Designing a minibinder against a TY-Chap domain

The chemical problem at this site was how to hold a surface crowded with charges of both signs, spread over helix, strand and loop, with only a few nonpolar side chains among them. The target was a TY-Chap central domain-containing protein from Myxococcota, possibly one domain of it, and the binder had 63 residues. All structures and binding effects here came from computation, not experiment.

Target sequence: MTLFDDGREANIKSTIAMVEDVLHELGHEVAASRSEPSDGEQRAWQVEHGSATVRIGMGERGGVSNLRVVSTVMTLDPSAEVVALLRRLLELNRTTLRSAAFALEGDYVQIVAERPTLDLDRSEVLDLIRRIEKYADDLDDELVAQFGGKLGRI

Starting binder: SQEEMIASAEKLKKAIEGSDNEEARALAQRLLDLANIPGMTDADIDEYYDIGTDLRFYLARNQ

Folding the sequences together gives this model.
């Protein structure tokens, strides 16, 4: 046996190919989209859509491979009306976001969606990425204008 | 950027250097060698990311 020798290698390689095919369909230059993986990722991409930066990461945790799509719409700072903002984010989770959610990572306000790679097909990858791109681009300027903070990941 | 690729390869090589798997250590060195090629071709870049994926998967399974 070499480095790895199981069916998850085939699923991982297939998922990478689907992501790159989808990124091409969405009009991104695939080679320029490849990004260095961070902790917990085996592969990563980063793209721009309007004002939004979207990171796509694939990683394995506890034997489960996941595809995670994240866009940081805002960085909190002292200007942010945090209580009002958080109420609004929860309302948007309920009324507007489909199969995605606002979340916090420290001072970063993010839109996040995550799927296991098992049985994930191309149309689901397309929907996942396109949805995050649209939500982030549609909402990022509005949220900063209304609640303060700084646009994007600072 | 190629600077980020070099930094990532150095980090992976360090993470792998204590492994008893000779193939993993050889791939980590190959990764670093690829990242340091001035003017990487598309094939070099493809191989860089393929090796990086394999090494990161190996680390997730074996540490």
């Amino acid at each position: 046996m070499t480095l790895f020798d199981d069916g998850r290698e085939a699923n991982i390689k297939s998922t990478i190919a689907m992501v790159e095919d989808v990124l091409h369909e969405l009009g991104h230059e695939v080679a320029a989209s490849r990004s260095e993986p961070s902790d917990g990722e085996q592969r990563a991409w980063q793209v721009e859509h309007g004002s939004a930066t979207v990171r796509i990461g694939m990683g394995e945790r506890g034997g489960v491979s996941n595809l995670r799509v994240v866009s940081t719409v805002m960085t909190l700072d002292p200007s942010a009306e945090v209580v009002a903002l958080l109420r609004r984010l929860l309302e948007l989770n309920r009324t507007t976001l489909r199969s995605a959610a606002f979340a916090l990572e420290g001072d970063y306000v993010q839109i996040v969606a995550e799927r296991p790679t098992l049985d994930l097909d191309r149309s689901e990858v397309l929907d996942l990425i396109r949805r995050i791109e649209k939500y982030a681009d549609d909402l990022d300027d509005e949220l900063v204008a209304q609640f303060g903070g700084k646009l994007g990941r600072i | 950027s190629q600077e980020e690729m070099i930094a990532s390869a150095e980090k992976l090589k360090k993470a792998i250097e204590g492994s008893d798997n000779e193939e993993a250590r050889a791939l980590a060195q190959r990764l670093l060698d690829l990242a340091n090629i001035p003017g990487m071709t598309d094939a070099d870049i493809d191989e860089y990311y393929d090796i990086g994926t394999d090494l990161r998967f190996y680390l997730a399974r074996n540490q």

The binder leaned mainly on helix 3, with help from helices 1 and 2. Every mutation was made in the binder, on the best design up to that point, called the parent sequence.

The predicted verdict on Y49L + D54Y was reduced binding. Both positions lay in helix 3. Leucine kept Y49's packing against target R34 and R43 but had no hydroxyl to hydrogen-bond to target E36. Tyrosine at 54 traded a salt bridge with target K13 for contact with target L3 and F4. Either polar loss could have been responsible.

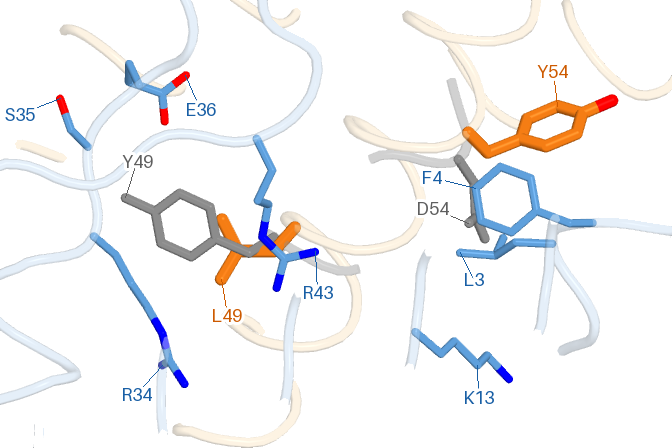
Y49L + D54Y near target L3, F4, K13, R34, E36 and R43, with old side chains gray, new ones orange and target residues blue. Here and below, any dashes link polar atoms that lie close in one sampled model; some don't hold up in repeat predictions, and the text doesn't count them.

With D54I in place, the binder was predicted to underperform the parent sequence. Isoleucine lay against target L3, E9 and I12 and removed an awkward approach between binder D54 and target E9, both acidic. It also gave up the K13 salt bridge, which was apparently worth more.

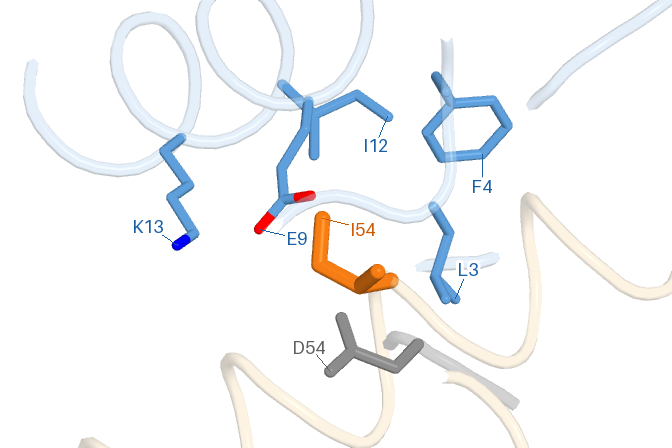
D54I with target L3, E9, I12 and K13.

As a result of E23K, predicted affinity was neither gained nor lost. This helix 2 side chain moved from target L3 to F4. Neither version formed a salt bridge with the target, which may explain why reversing the charge mattered little.

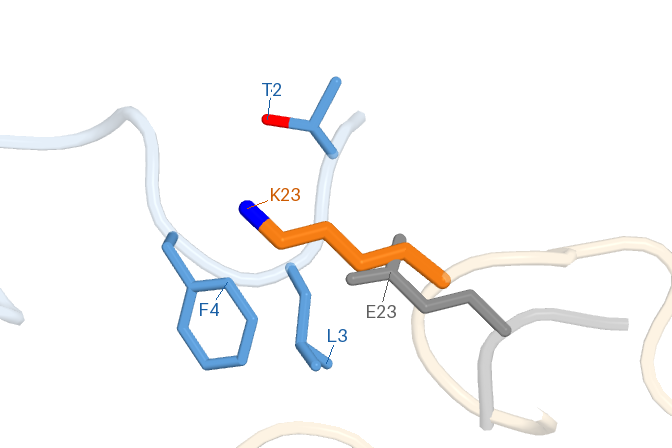
E23K beside target T2, L3 and F4.

The way I saw it, Y49D + L55Y was a large loss for predicted binding. The model found no reliable bound arrangement. Aspartate replaced a ring with a short acid near target E36, a plausible mismatch, while tyrosine added bulk at a helix 3 position that had only grazed target L3. Their effects could not be separated.

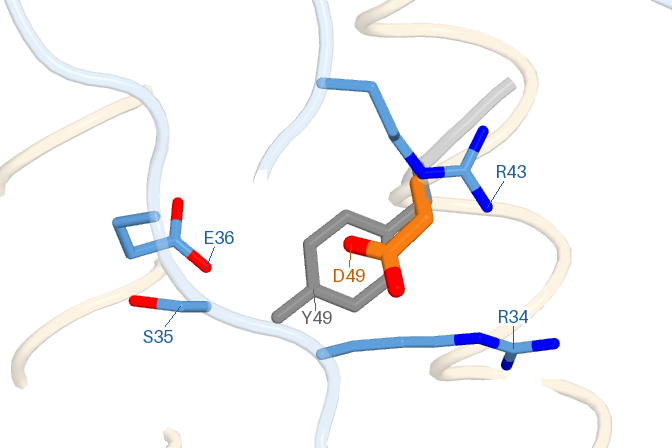
Y49D overlaid on the parent's pose, with target R34, E36 and R43.

For E23Q + F57K, the computed verdict was sharply reduced binding, with no dependable complex. In helix 3, F57 had rested against target F4, I12, Q42 and E60. Since position 23 had already tolerated a charge reversal, I suspected the lysine, which put a charge beside nonpolar F4 and I12.

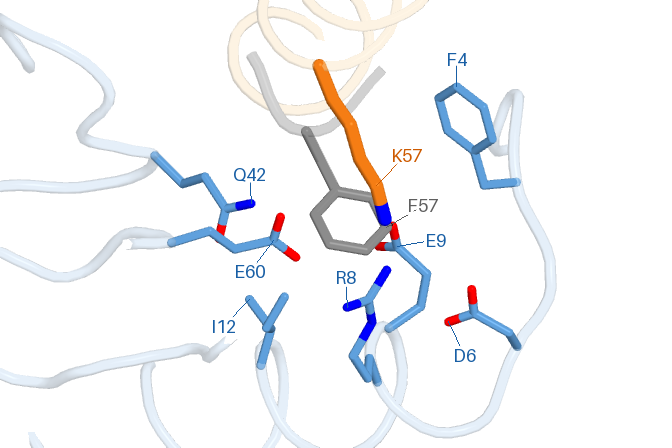
F57K with target F4, I12, Q42 and E60.

With F57M, the binder outperformed the parent sequence in the prediction. Methionine kept target F4, I12 and Q42 as neighbors and exchanged E60 for E9, while binder D54 no longer crowded E9. A flexible nonpolar chain may have fitted this patch better than a rigid ring. This became the parent sequence.

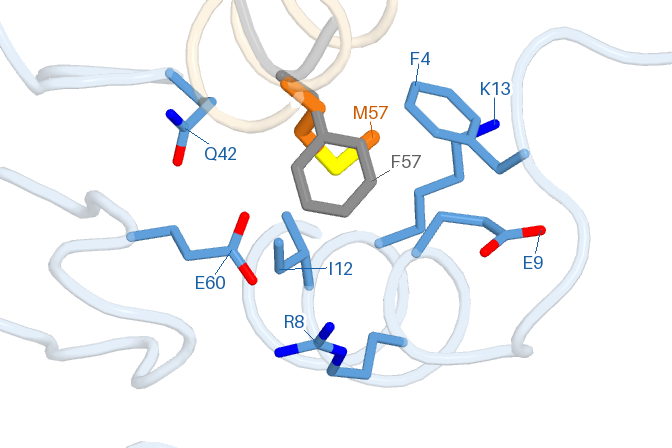
F57M among target F4, E9, I12, Q42 and E60.

E4D left modelled affinity about where it was. Both acids made only glancing contact with target E36 from helix 1, so shortening the side chain had little to disturb.

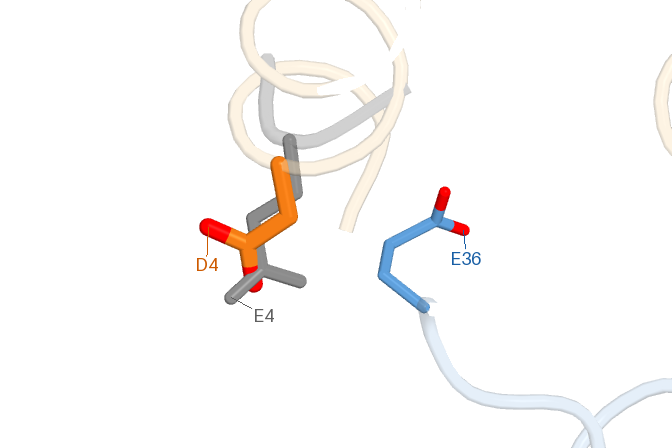
E4D near target E36.

I read S8I + E23K as a heavy loss for predicted binding. No trustworthy pose emerged. Binder S8, in helix 1, had hydrogen-bonded to target E36, which an isoleucine side chain could not do. E23 had touched target M1, T2 and L3, but E23K alone had been neutral on the earlier parent, making S8I the likelier cause.

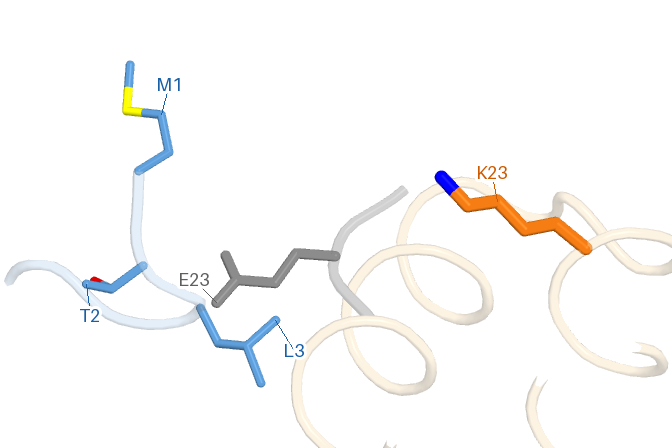
E23K overlaid on the parent's pose, with target M1, T2 and L3.

The predicted verdict on L31Y + R61Q was improved binding. In helix 3, R61 had formed salt bridges with target D6 and E60 but sat close to the positive target R8. Glutamine kept the contact with target F4 and hydrogen-bonded to R8, as did the backbone of binder M57, although binder D54 again approached target E9. In helix 2, position 31 went from no steady contact to brushing target E36. Relief of repulsion at R8 seemed a reasonable explanation, but neither mutation was tested alone. Both were carried forward.

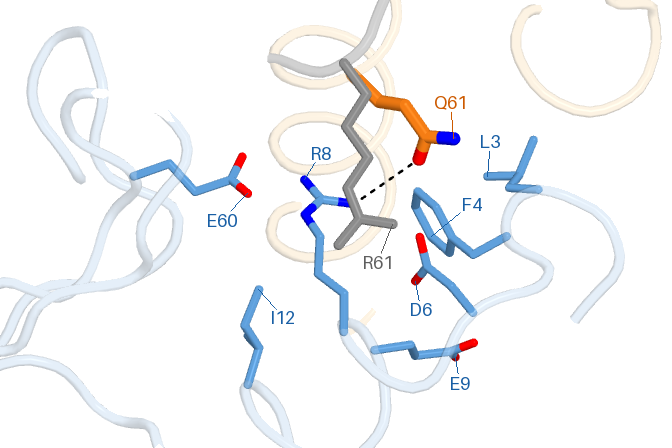
R61Q with target F4, D6, R8 and E60.

With S8N + R56E in place, the binder was predicted to fall far below the parent sequence. Its placement on the target became uncertain. Asparagine may have been too large to reproduce serine's bond to target E36. In helix 3, R56 had lain against target P37 and Q42, and glutamate brought negative charge toward an already acidic loop. Either could have been costly.

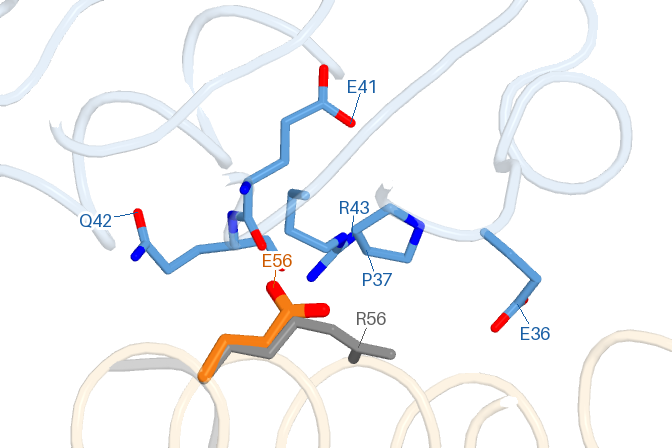
R56E overlaid on the parent's pose, with target E36, P37, E41 and Q42.

As a result of D50I, predicted affinity was lost. This helix 3 aspartate had only skimmed target R43, and isoleucine made no lasting contact, though binder T53 now packed against R43. The contacts explained little, but a longer-range attraction between acid and arginine may have been removed.

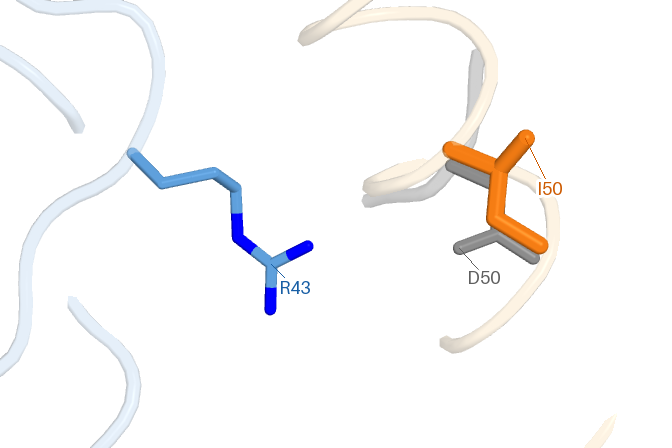
D50I near target R43.

To my eye, Y49W was a non-event for predicted binding. Tryptophan lost the hydrogen bond to target E36 but spread across target R34, S35, E36 and R43, and binder R56 gained a salt bridge with E36. These gains may have offset the lost hydroxyl.

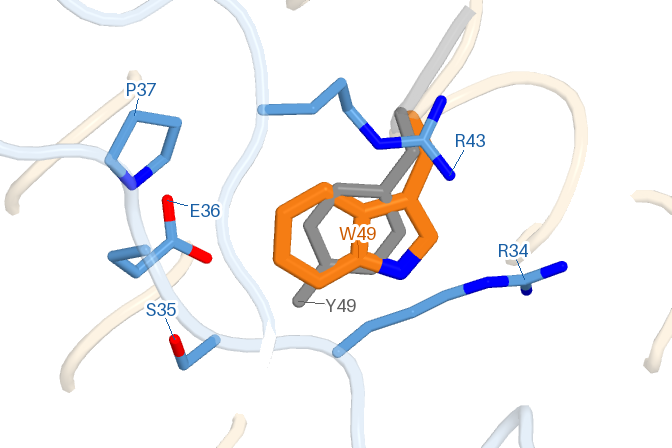
Y49W against target R34, S35, E36 and R43.

The computed verdict on Y49W + R56H was essentially unchanged binding. Tryptophan made the same contacts as before, and histidine took over arginine's packing on target P37 and Q42. At least alongside W49, position 56 did not seem to need arginine.

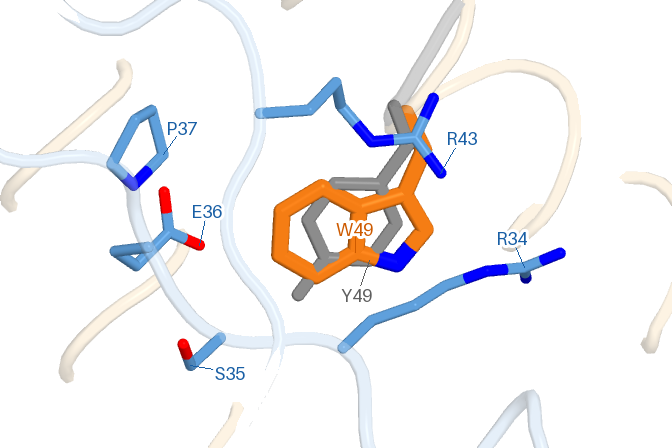
Y49W in the double mutant, with target R34, S35, E36 and R43.

With M5L + M57D, the binder badly underperformed the parent sequence in the model, which could not place it with confidence. Binder M5, in helix 1, had scarcely reached target E36, whereas M57 had nestled among target F4, R8, E9, I12 and Q42. A short acid beside E9 and I12 was the stronger suspect, echoing the design with lysine there, though neither charge was tested alone.

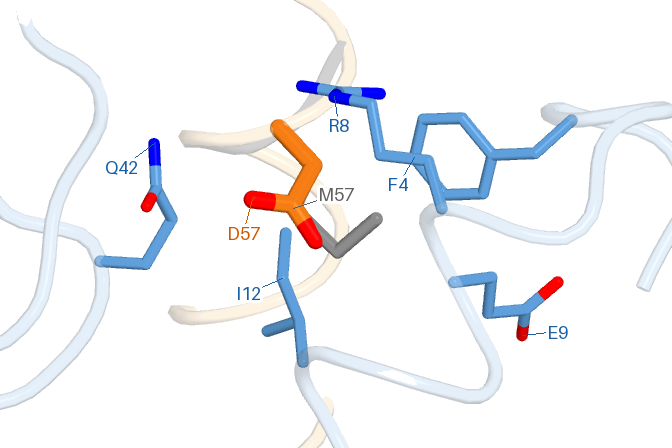
M57D overlaid on the parent's pose, with target F4, R8, E9, I12 and Q42.

Following E23K + R56L, much of the predicted affinity was lost. There was no credible pose to inspect. The earlier neutral result for E23K pointed toward R56L. Perhaps the surface at target P37 and Q42 suited the flat, polar ends of arginine and histidine better than a branched hydrocarbon.

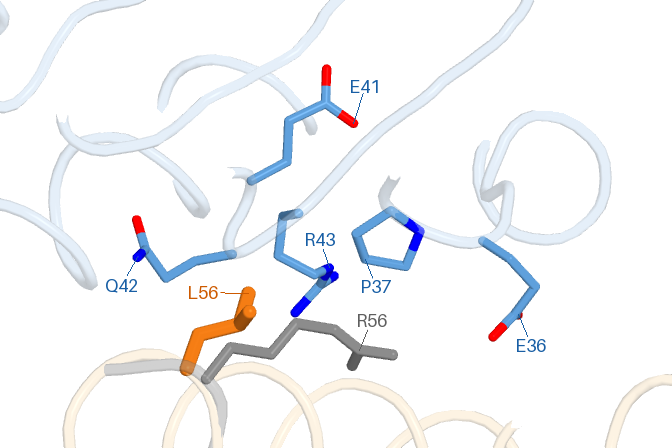
R56L overlaid on the parent's pose, with target E36, P37, E41 and Q42.

The way I saw it, M5I was a loss for predicted binding. Isoleucine pressed against target E36, which methionine had hardly touched. The hydrogen bonds from binder Y49 to E36 and from the M57 backbone to target R8 both disappeared, suggesting that the extra packing unsettled more useful interactions.

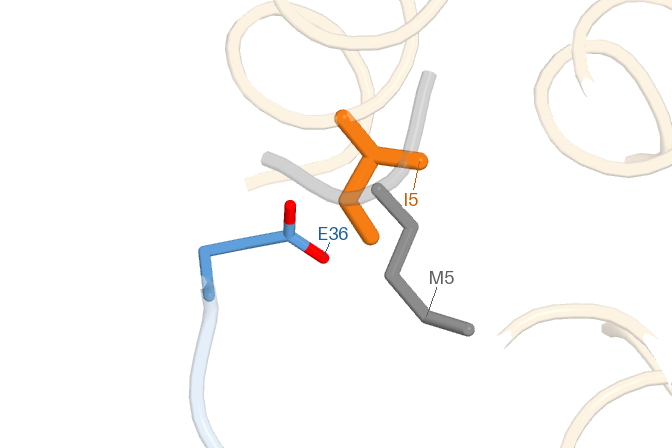
M5I beside target E36.

The predicted verdict on A24Y was improved binding. In helix 2, alanine had just reached target L3, and tyrosine had no consistent target contact. Binder Q61 gained packing on target R8, while binder E23 and L27 left target L3 and binder D54 left target F4. The contacts gave no clear reason for the gain, which may have been indirect. The mutation was kept.

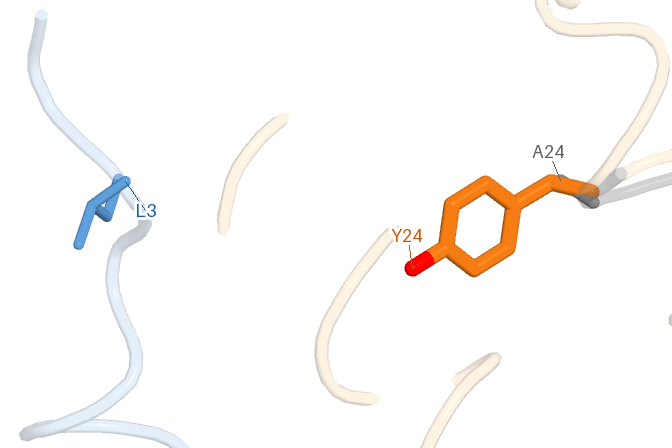
A24Y near target L3.

The best design overall carried A24Y + L31Y + F57M + R61Q. It was predicted to bind far better than the start, with a confidently modelled interface.

Final binder: SQEEMIASAEKLKKAIEGSDNEEYRALAQRYLDLANIPGMTDADIDEYYDIGTDLRMYLAQNQ

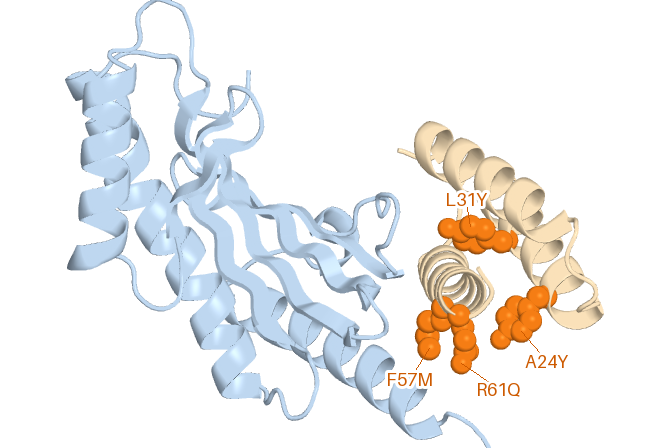
The final complex, with the target pale blue, the binder pale orange and side chains that differ from the start as orange spheres.

Taken together, the predictions favored an uncharged, flexible side chain at binder position 57, with methionine covering target R8, E9, I12 and Q42. Beside it, neutral Q61 hydrogen-bonded to target D5 and R8, although its benefit was seen only together with Y31. Aspartate was preferred at 54, paired with target K13, and at 50, near target R43. Position 49 suited a large aromatic against target R34 and R43, and position 56 accepted arginine or, alongside W49, histidine against target P37 and Q42. Target E36 was held by hydrogen bonds from binder S8, Y48 and Y49. Salt bridges from binder K11 to target D39 and from binder D46 to target R34 completed the interface, though these, like Y48, were never varied. Tyrosine was favored at 24 without an evident contact.

The predictions argued against hydrophobic replacements for the acids at 50 and 54, and against isoleucine at 5. On the weaker evidence of paired mutations, they also disfavored a charge at 57, leucine or an acid at 49 or 56, and anything larger than serine that was tried at 8.